The target is a DUF6194 domain-containing protein from Actinomycetota, or possibly one domain of it: MHADEVKRYICDTFAGVSPVQSAGDTFFVYDPHDDLPAERMFPFAALLTSDSHDSASDLARRGSFRLDIGLMEATYRSRFGDATSEVDHTARDVLMPHPVHASRSWACVVDPAGLDGIAPLLAEAHELAARKHANRRAATS

The starting binder is an antibody Fv: VH: EVQLVESGGGLVQPGGSLRLSCAASGFTYEPKPSSWVRQAPGKGLEWVSVIWPGGSTYYADSVKGRFTISRHNSKNTLYLQMNSLRAEDTAVYYCARDETKGIVWGQGTTVTVSS VL: DIVMTQSPSFLSASVGDRVTITCRASQGIVYYLAWYQQKPGKAPKLLIYAAVILGSGVPSRFSGSGSGTEFTLTISSLQPEDFATYYCQQYFDDEHTTFGQGTKLEIK

Backbone model:
């Protein structure tokens, strides 16, 4: 798939998503009212085309993109267990532990061929972001 | 545009109390997350406390149990009640408020705790 | 609490220089780092959020990089108005946010 197709899918499929651009990289934030200050923007997913954050996937030289997704701890553990094996982060269309943020239950995939296996993970990440947003704004008595 | 003005700072002896106020002016109809941040003379910034729109409050460990953040919605005013003050509480205290285009900061009020 | 450590604490530079300031987190904070500029007697001003995204109205000579535990603020060509103190802040833990100790940037 092309990066623009993945970006369009995320923005069209999930309510309240605000994409934020930085030098060809896109960060997906849940901001349904377009009113969050910078210090309240928690990206739940990112689409990277550059090596500005890390060079594990060699994206710029290969003309590749990587989709990064913040998972629930239980989902991360179910997918990867406690695996400590070396991971080839240049592998295409393979869901893998994030090269930097695995300790915070982030996963990634380089150049996904389709979204069928990835869409449930994006939905979960979006739901976590929406729940965090609602909890921070909820009236309490 | 929203402007924040702190007041209530001053000189106080150790063990004393002060109440800081932060008055918001300009257009605002809704409660927003509001914070206190302090800066000791010649030192860096230290987050102190936050109050969320629903009334949940959180405090830095250094002030927990001694300071209380609150707000008065009809007066559009944020407060910090500071009790059992110590010399290390000496700082400029800024209020900060979430707004649509970013966090707005006040100019600060100075608290000096000295015998 | 997540401890933020800046390096260097003090930096002297000339107009036109390229300047870098680093910030290290004691725990992984993903992308949730902000950079602030503070001038004497003034409140802090946001420069960078999400480690790499420029705040509104911030000149393009400012850039942020890094993620996880290692972060860098870069000023590509120092201007007279850039002499200030710079702070990083983690907001991964939004109940107990923390600042770095600051980096004072002075004119050489």
């Amino acid at each position: 798939m092309h990066a623009d197709e993945v970006k369009r899918y995320i923005c069209d499929t999930f309510a309240g998503v605000s994409p934020v651009q930085s030098a060809g990289d896109t960060f997906f934030v849940y901001d349904p009212h377009d009113d969050l200050p910078a210090e309240r923007m928690f990206p739940f997913a990112a689409l990277l085309t550059s090596d500005s954050h890390d060079s594990a996937s060699d994206l710029a030289r290969r003309g590749s993109f990587r989709l990064d997704i913040g998972l629930m701890e239980a989902t991360y553990r179910s997918r990867f267990g406690d695996a400590t094996s070396e991971v080839d982060h240049t592998a295409r269309d393979v869901l893998m532990p994030h090269p930097v943020h695995a300790s915070r239950s982030w996963a990634c995939v380089v150049d996904p061929a389709g979204l069928d296996g990835i869409a449930p993970l994006l939905a979960e990440a979006h739901e976590l972001a929406a729940r965090k947003h609602a909890n921070r704004r909820a009236a309490t008595s | 545009e929203v402007q924040l003005v702190e007041s209530g700072g001053g000189l106080v002896q150790p063990g004393g109390s002060l109440r800081l106020s932060c008055a918001a002016s300009g257009f605002t109809y809704e409660p927003k997350p509001s914070s206190w941040v302090r800066q000791a003379p010649g030192k860096g910034l230290e987050w102190v406390s936050v109050i969320w729109p629903g009334g949940s409050t959180y405090y830095a460990d250094s002030v927990k149990g001694r300071f209380t953040i609150s707000r008065h919605n009809s007066k559009n005013t944020l407060y910090l009640q500071m009790n059992s003050l110590r010399a290390e509480d000496t700082a400029v205290y800024y209020c900060a408020r979430d707004e649509t285009k970013g966090i707005v900061w006040g100019q600060g009020t100075t608290v000096t705790v000295s015998s | 609490d997540i401890v933020m450590t800046q390096s260097p604490s003090f930096l002297s530079a000339s107009v036109g220089d390229r300047v870098t300031i680093t910030c290290r987190a004691s725990q992984g904070i993903v992308y949730y780092l902000a950079w602030y500029q503070q001038k004497p007697g003034k409140a802090p001003k946001l420069l960078i959020y999400a480690a790499v995204i420029l705040g509104s109205g911030v000149p393009s000579r400012f850039s942020g990089s890094g993620s996880g535990t290692e972060f860098t603020l870069t000023i590509s060509s120092l201007q007279p108005e850039d002499f200030a103190t710079y702070y990083c802040q983690q907001y991964f833990d939004d109940e107990h946010t923390t600042f770095g100790q600051g980096t004072k940037l002075e004119i050489k």

Binder residues carry the prefix H: or L: and are numbered sequentially along each chain; target residues have no prefix. The site includes a loop running through D34, D35, P37, E39, R40 and F42, a largely aromatic surface around F27, H53, H101 and W106, and a basic helical stretch bearing K132, R136 and R137. All structures and binding effects here are computed and would need testing in the laboratory.

The first variant combines G to E at position L:28, Y to K at L:31 and Y to F at L:49. The glycine backbone hydrogen-bonds to R104, L:Y31 lies against F27, H53, H101 and W106 and hydrogen-bonds to D68, and L:Y49 contacts A38 and M41. The variant ranks far worse, with no reliable placement on the target. Losing the ring at L:31 is a plausible cause, but the three effects cannot be separated.

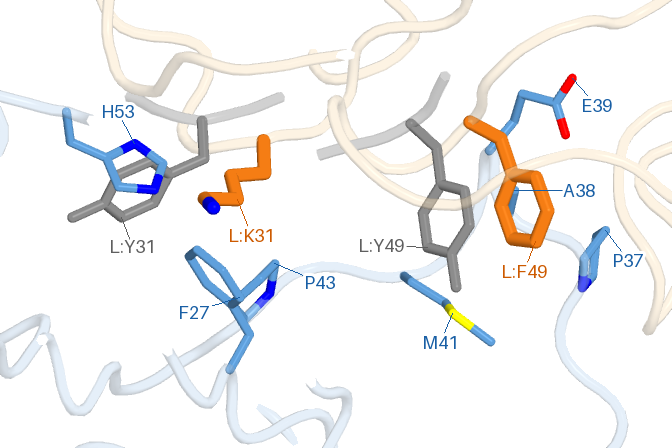
Y to K at L:31 and Y to F at L:49, overlaid on the earlier pose near F27, M41 and H53, with old side chains gray, new ones orange and target residues blue. Only one of the repeated predictions is pictured each time, with dashes for its possible hydrogen bonds; the text counts only contacts that most of the models share.

Next comes G to S at position H:54, in CDR-H2, where the backbone hydrogen-bonds to A138 and T140. This variant is expected to be a much stronger binder and becomes the template. The backbone bond shifts from A138 to R136, the T140 bond remains, and H:P53 gains contact with R137. Serine, less flexible than glycine, may settle the loop against the helix.

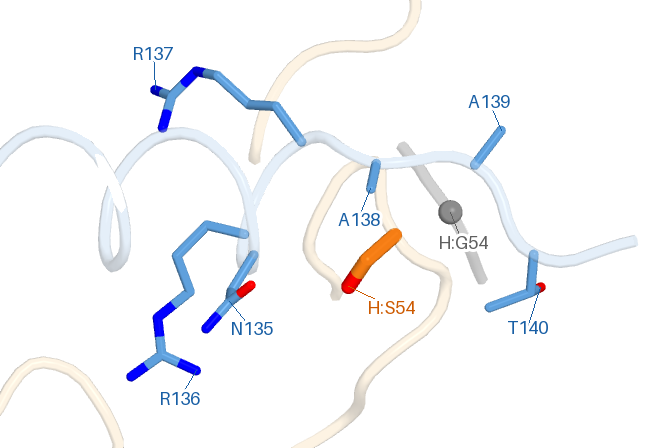
G to S at H:54, beside R136, R137, A138 and T140.

Three mutations follow together: W to Y at position H:52, P to S at H:53 and F to Y at L:92. The old residues touch R40 and R136, R137, and R104, respectively. The variant ranks higher, and all three are carried forward. H:Y52 keeps only R136, while L:Y92 still meets R104. H:S53 retains R137 and adds a backbone hydrogen bond to R136, H:S54 trades T140 for the backbone of N135, and H:P31 and H:P33 reach A139 and R137. Replacing proline frees a backbone NH, which may help, though this variant cannot apportion credit.

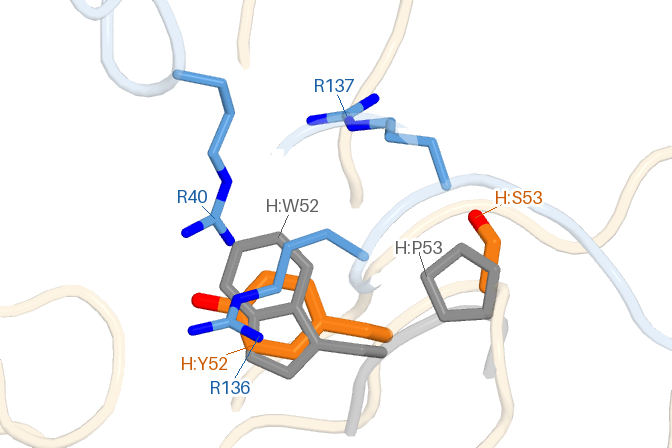
P to S at H:53 and W to Y at H:52, with R40, R136 and R137.

In CDR-H3, T to S at position H:100 trims a side chain that rests on D35. The ranking is essentially unchanged, and the template stays. Serine keeps the contact, so the threonine methyl group appears dispensable.

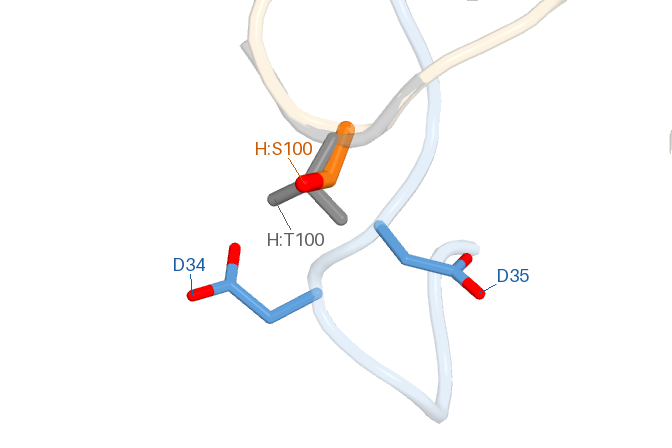
T to S at H:100, near D34 and D35.

Y to L at position L:91 replaces a ring lying against E39 and F42. This variant comes out about level in the prediction and is not adopted. Leucine holds F42 but loses E39, which gains a hydrogen bond to the H:I103 backbone, while several heavy-chain contacts around N135 to A139 lapse. Hydrophobic contact with F42 may be enough here.

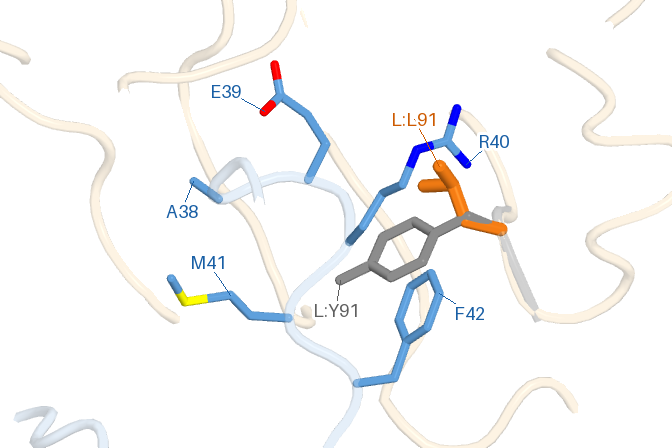
Y to L at L:91, near E39 and F42.

Another variant joins S to L at position H:53, I to V at H:103 and Y to I at L:49. These residues engage R136 and R137, P37 and E39, and A38 and M41, respectively. It ranks far lower, and its pose is uncertain. Leucine may crowd the helix, or the smaller residues may loosen packing on the target loop; none is tested alone.

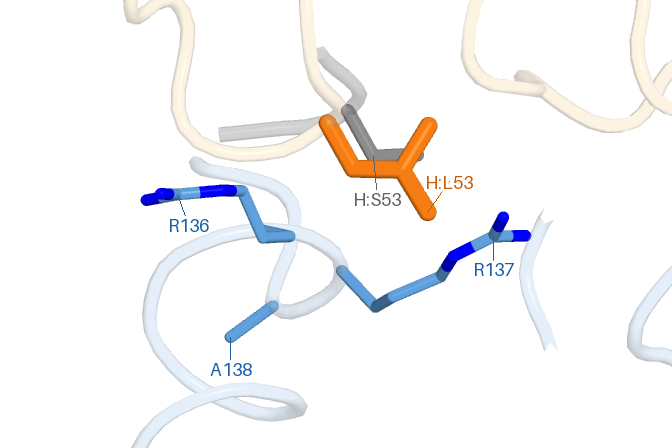
S to L at H:53, overlaid on the earlier pose beside R136, R137 and A138.

I to Y at position H:103 is then combined with V to N at L:30 and Y to E at L:32. The isoleucine touches P37 and E39, and the valine H101, R104 and W106; the tyrosine covers F42 and P43 and hydrogen-bonds to the P43 backbone. The variant comes out far behind in the prediction, without a dependable pose. Polar groups probably suit the light-chain packing sites poorly, although added bulk at H:103 could also contribute.

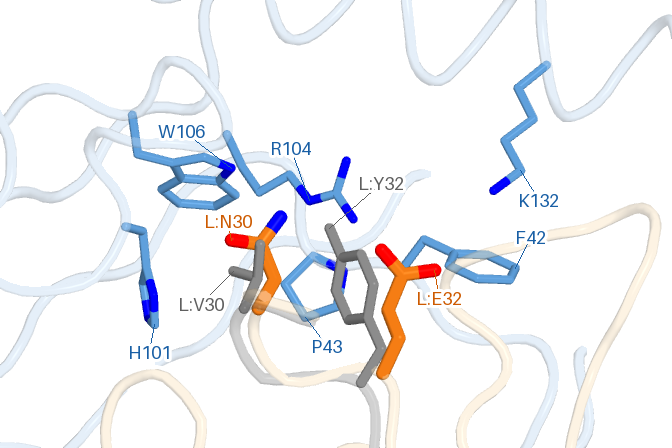
Y to E at L:32 and V to N at L:30, overlaid on the earlier pose near F42, P43, H101 and W106.

D to L at position L:94 alters a CDR-L3 residue that touches F42 and, in the template, forms salt bridges with K132 and R136. The variant is expected to be a much weaker binder, and no trustworthy complex emerges. Leucine could pack against F42 but cannot pair with a positive charge, so the carboxylate is probably what matters.

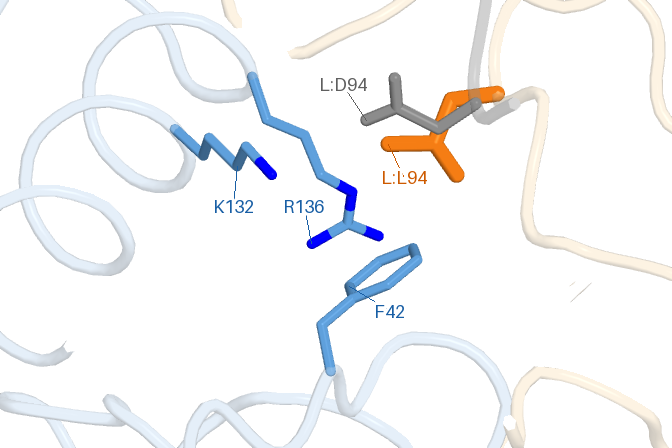
D to L at L:94, with F42, K132 and R136.

The next variant carries S to E at position H:53, G to S at L:28 and V to D at L:30. The serine meets R136 and R137, the glycine bonds to R104, and the valine nestles among H101, R104 and W106. It ranks far worse and cannot be positioned reliably. Nearby arginines seem not to guarantee a benefit from acidic residues; burying aspartate against W106 is one possible cost among the three changes.

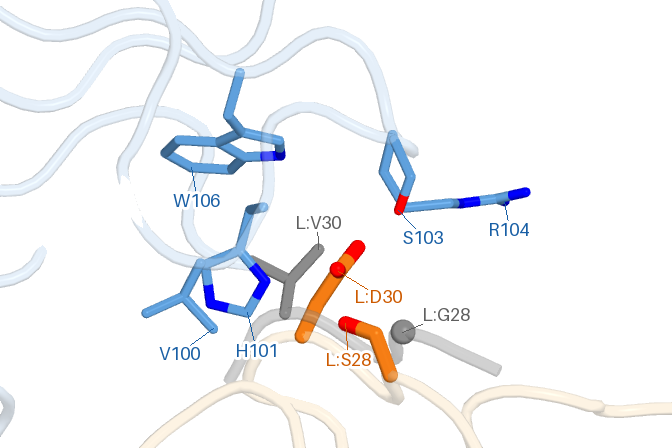
V to D at L:30 and G to S at L:28, near H101, R104 and W106.

Y to W at position H:52 restores the original residue where tyrosine leans on R136. The two rank about equally, and tyrosine stays. Tryptophan regains R40, and H:S54 and H:Y58 also pack against R136. Either ring seems to serve, suggesting that the earlier gain came from H:S53, L:Y92 or both.

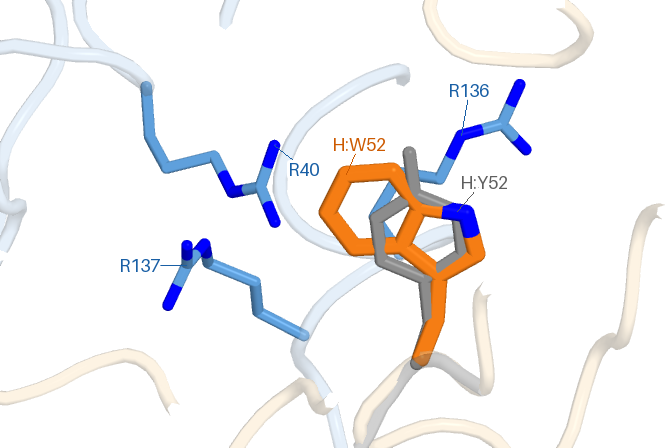
Y to W at H:52, with R40, R136 and R137.

Y to M at position H:52 offers R136 a flexible chain in place of the ring. This variant ranks far lower, with its binding mode unresolved. A flat aromatic face can stack on arginine through a cation–π interaction, which methionine cannot reproduce.

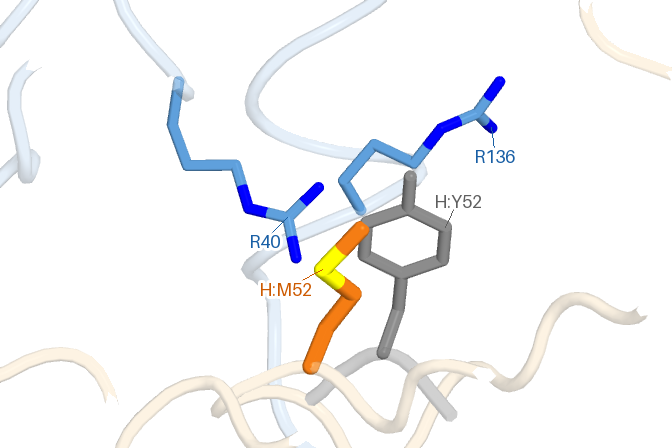
Y to M at H:52, overlaid on the earlier pose near R40 and R136.

In CDR-L1, Y to R at position L:31 replaces the ring that contacts F27, A46, H53, H101 and W106 and hydrogen-bonds to D68. The prediction puts this variant far behind and yields no credible pose. Arginine could in principle pair with D68, but like the earlier lysine it probably fits these largely aromatic surroundings poorly.

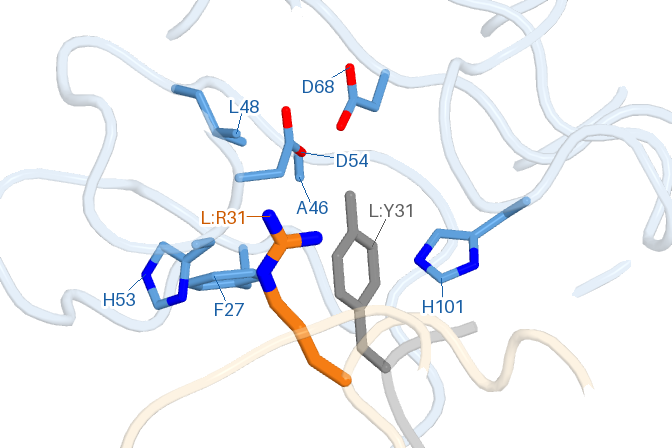
Y to R at L:31, among F27, A46, H53, D68 and H101.

Y to V at position H:52 puts a short, branched side chain where the ring meets R136. The variant ranks much worse. Valine still touches R136, and L:D94 gains a backbone hydrogen bond to it, but H:S54 loses its bonds to N135 and R136, and H:K32 its salt bridge with D35. Taken with the other substitutions here, this suggests that an aromatic ring helps support the CDR-H2 contacts.

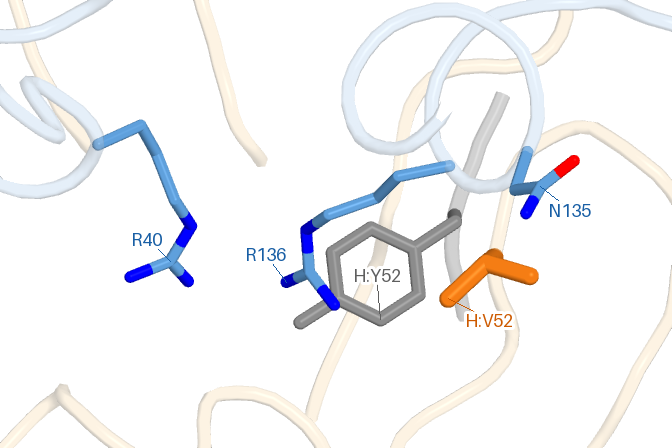
Y to V at H:52, near R40, N135 and R136.

S to W at position H:54 enlarges a residue hydrogen-bonded to the backbones of N135 and R136. A much weaker binder is expected, and the modelled placement is unreliable. Tryptophan lacks the hydroxyl and is probably too large for so close an approach.

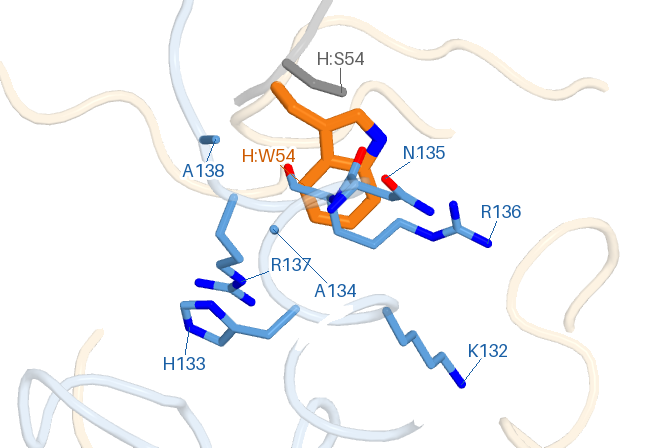
S to W at H:54, overlaid on the earlier pose along K132 to A138.

G to H at position H:102 adds a side chain where CDR-H3 only grazes P37. The variant ranks better and becomes the template. Histidine itself makes little contact with P37, but neighboring H:K101 now forms a salt bridge with D34, packs against D35 and hydrogen-bonds to its backbone. The H:K32 bridge to D35 and the H:S54 backbone bond to R136 disappear. The benefit is probably indirect, through a change in loop shape.

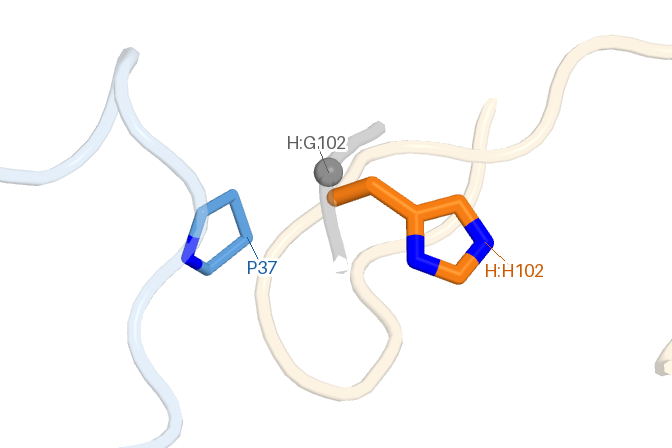
G to H at H:102, beside P37.

This variant is the best overall, ranking far above the start with a confidently predicted interface. It carries H:Y52, H:S53, H:S54, H:H102 and L:Y92.

Its sequence is: VH: EVQLVESGGGLVQPGGSLRLSCAASGFTYEPKPSSWVRQAPGKGLEWVSVIYSSGSTYYADSVKGRFTISRHNSKNTLYLQMNSLRAEDTAVYYCARDETKHIVWGQGTTVTVSS VL: DIVMTQSPSFLSASVGDRVTITCRASQGIVYYLAWYQQKPGKAPKLLIYAAVILGSGVPSRFSGSGSGTEFTLTISSLQPEDFATYYCQQYYDDEHTTFGQGTKLEIK

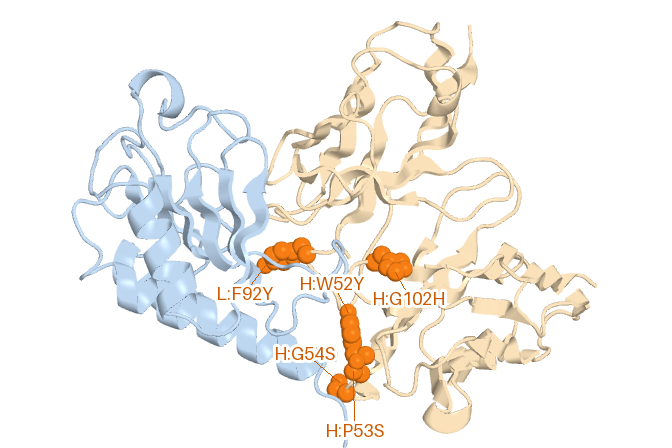
The whole final complex, with the target pale blue, the binder pale orange and side chains that differ from the start as orange spheres.

The predictions favor an aromatic ring at H:52 against R136, small serines at H:53 and H:54 close to the helix backbone, and an acid at L:94 facing K132 and R136. They favor tyrosine at L:31, between the target's aromatic residues and D68, and histidine at H:102, with H:K101 reaching D34. Valine at L:30, tyrosine at L:32 and L:49, and isoleucine at H:103 appear worth keeping, though they are changed only in combinations. H:100 tolerates serine and L:91 leucine. The changes to avoid are a nonaromatic residue at H:52, bulk at H:54, a positive charge at L:31 and loss of the negative charge at L:94.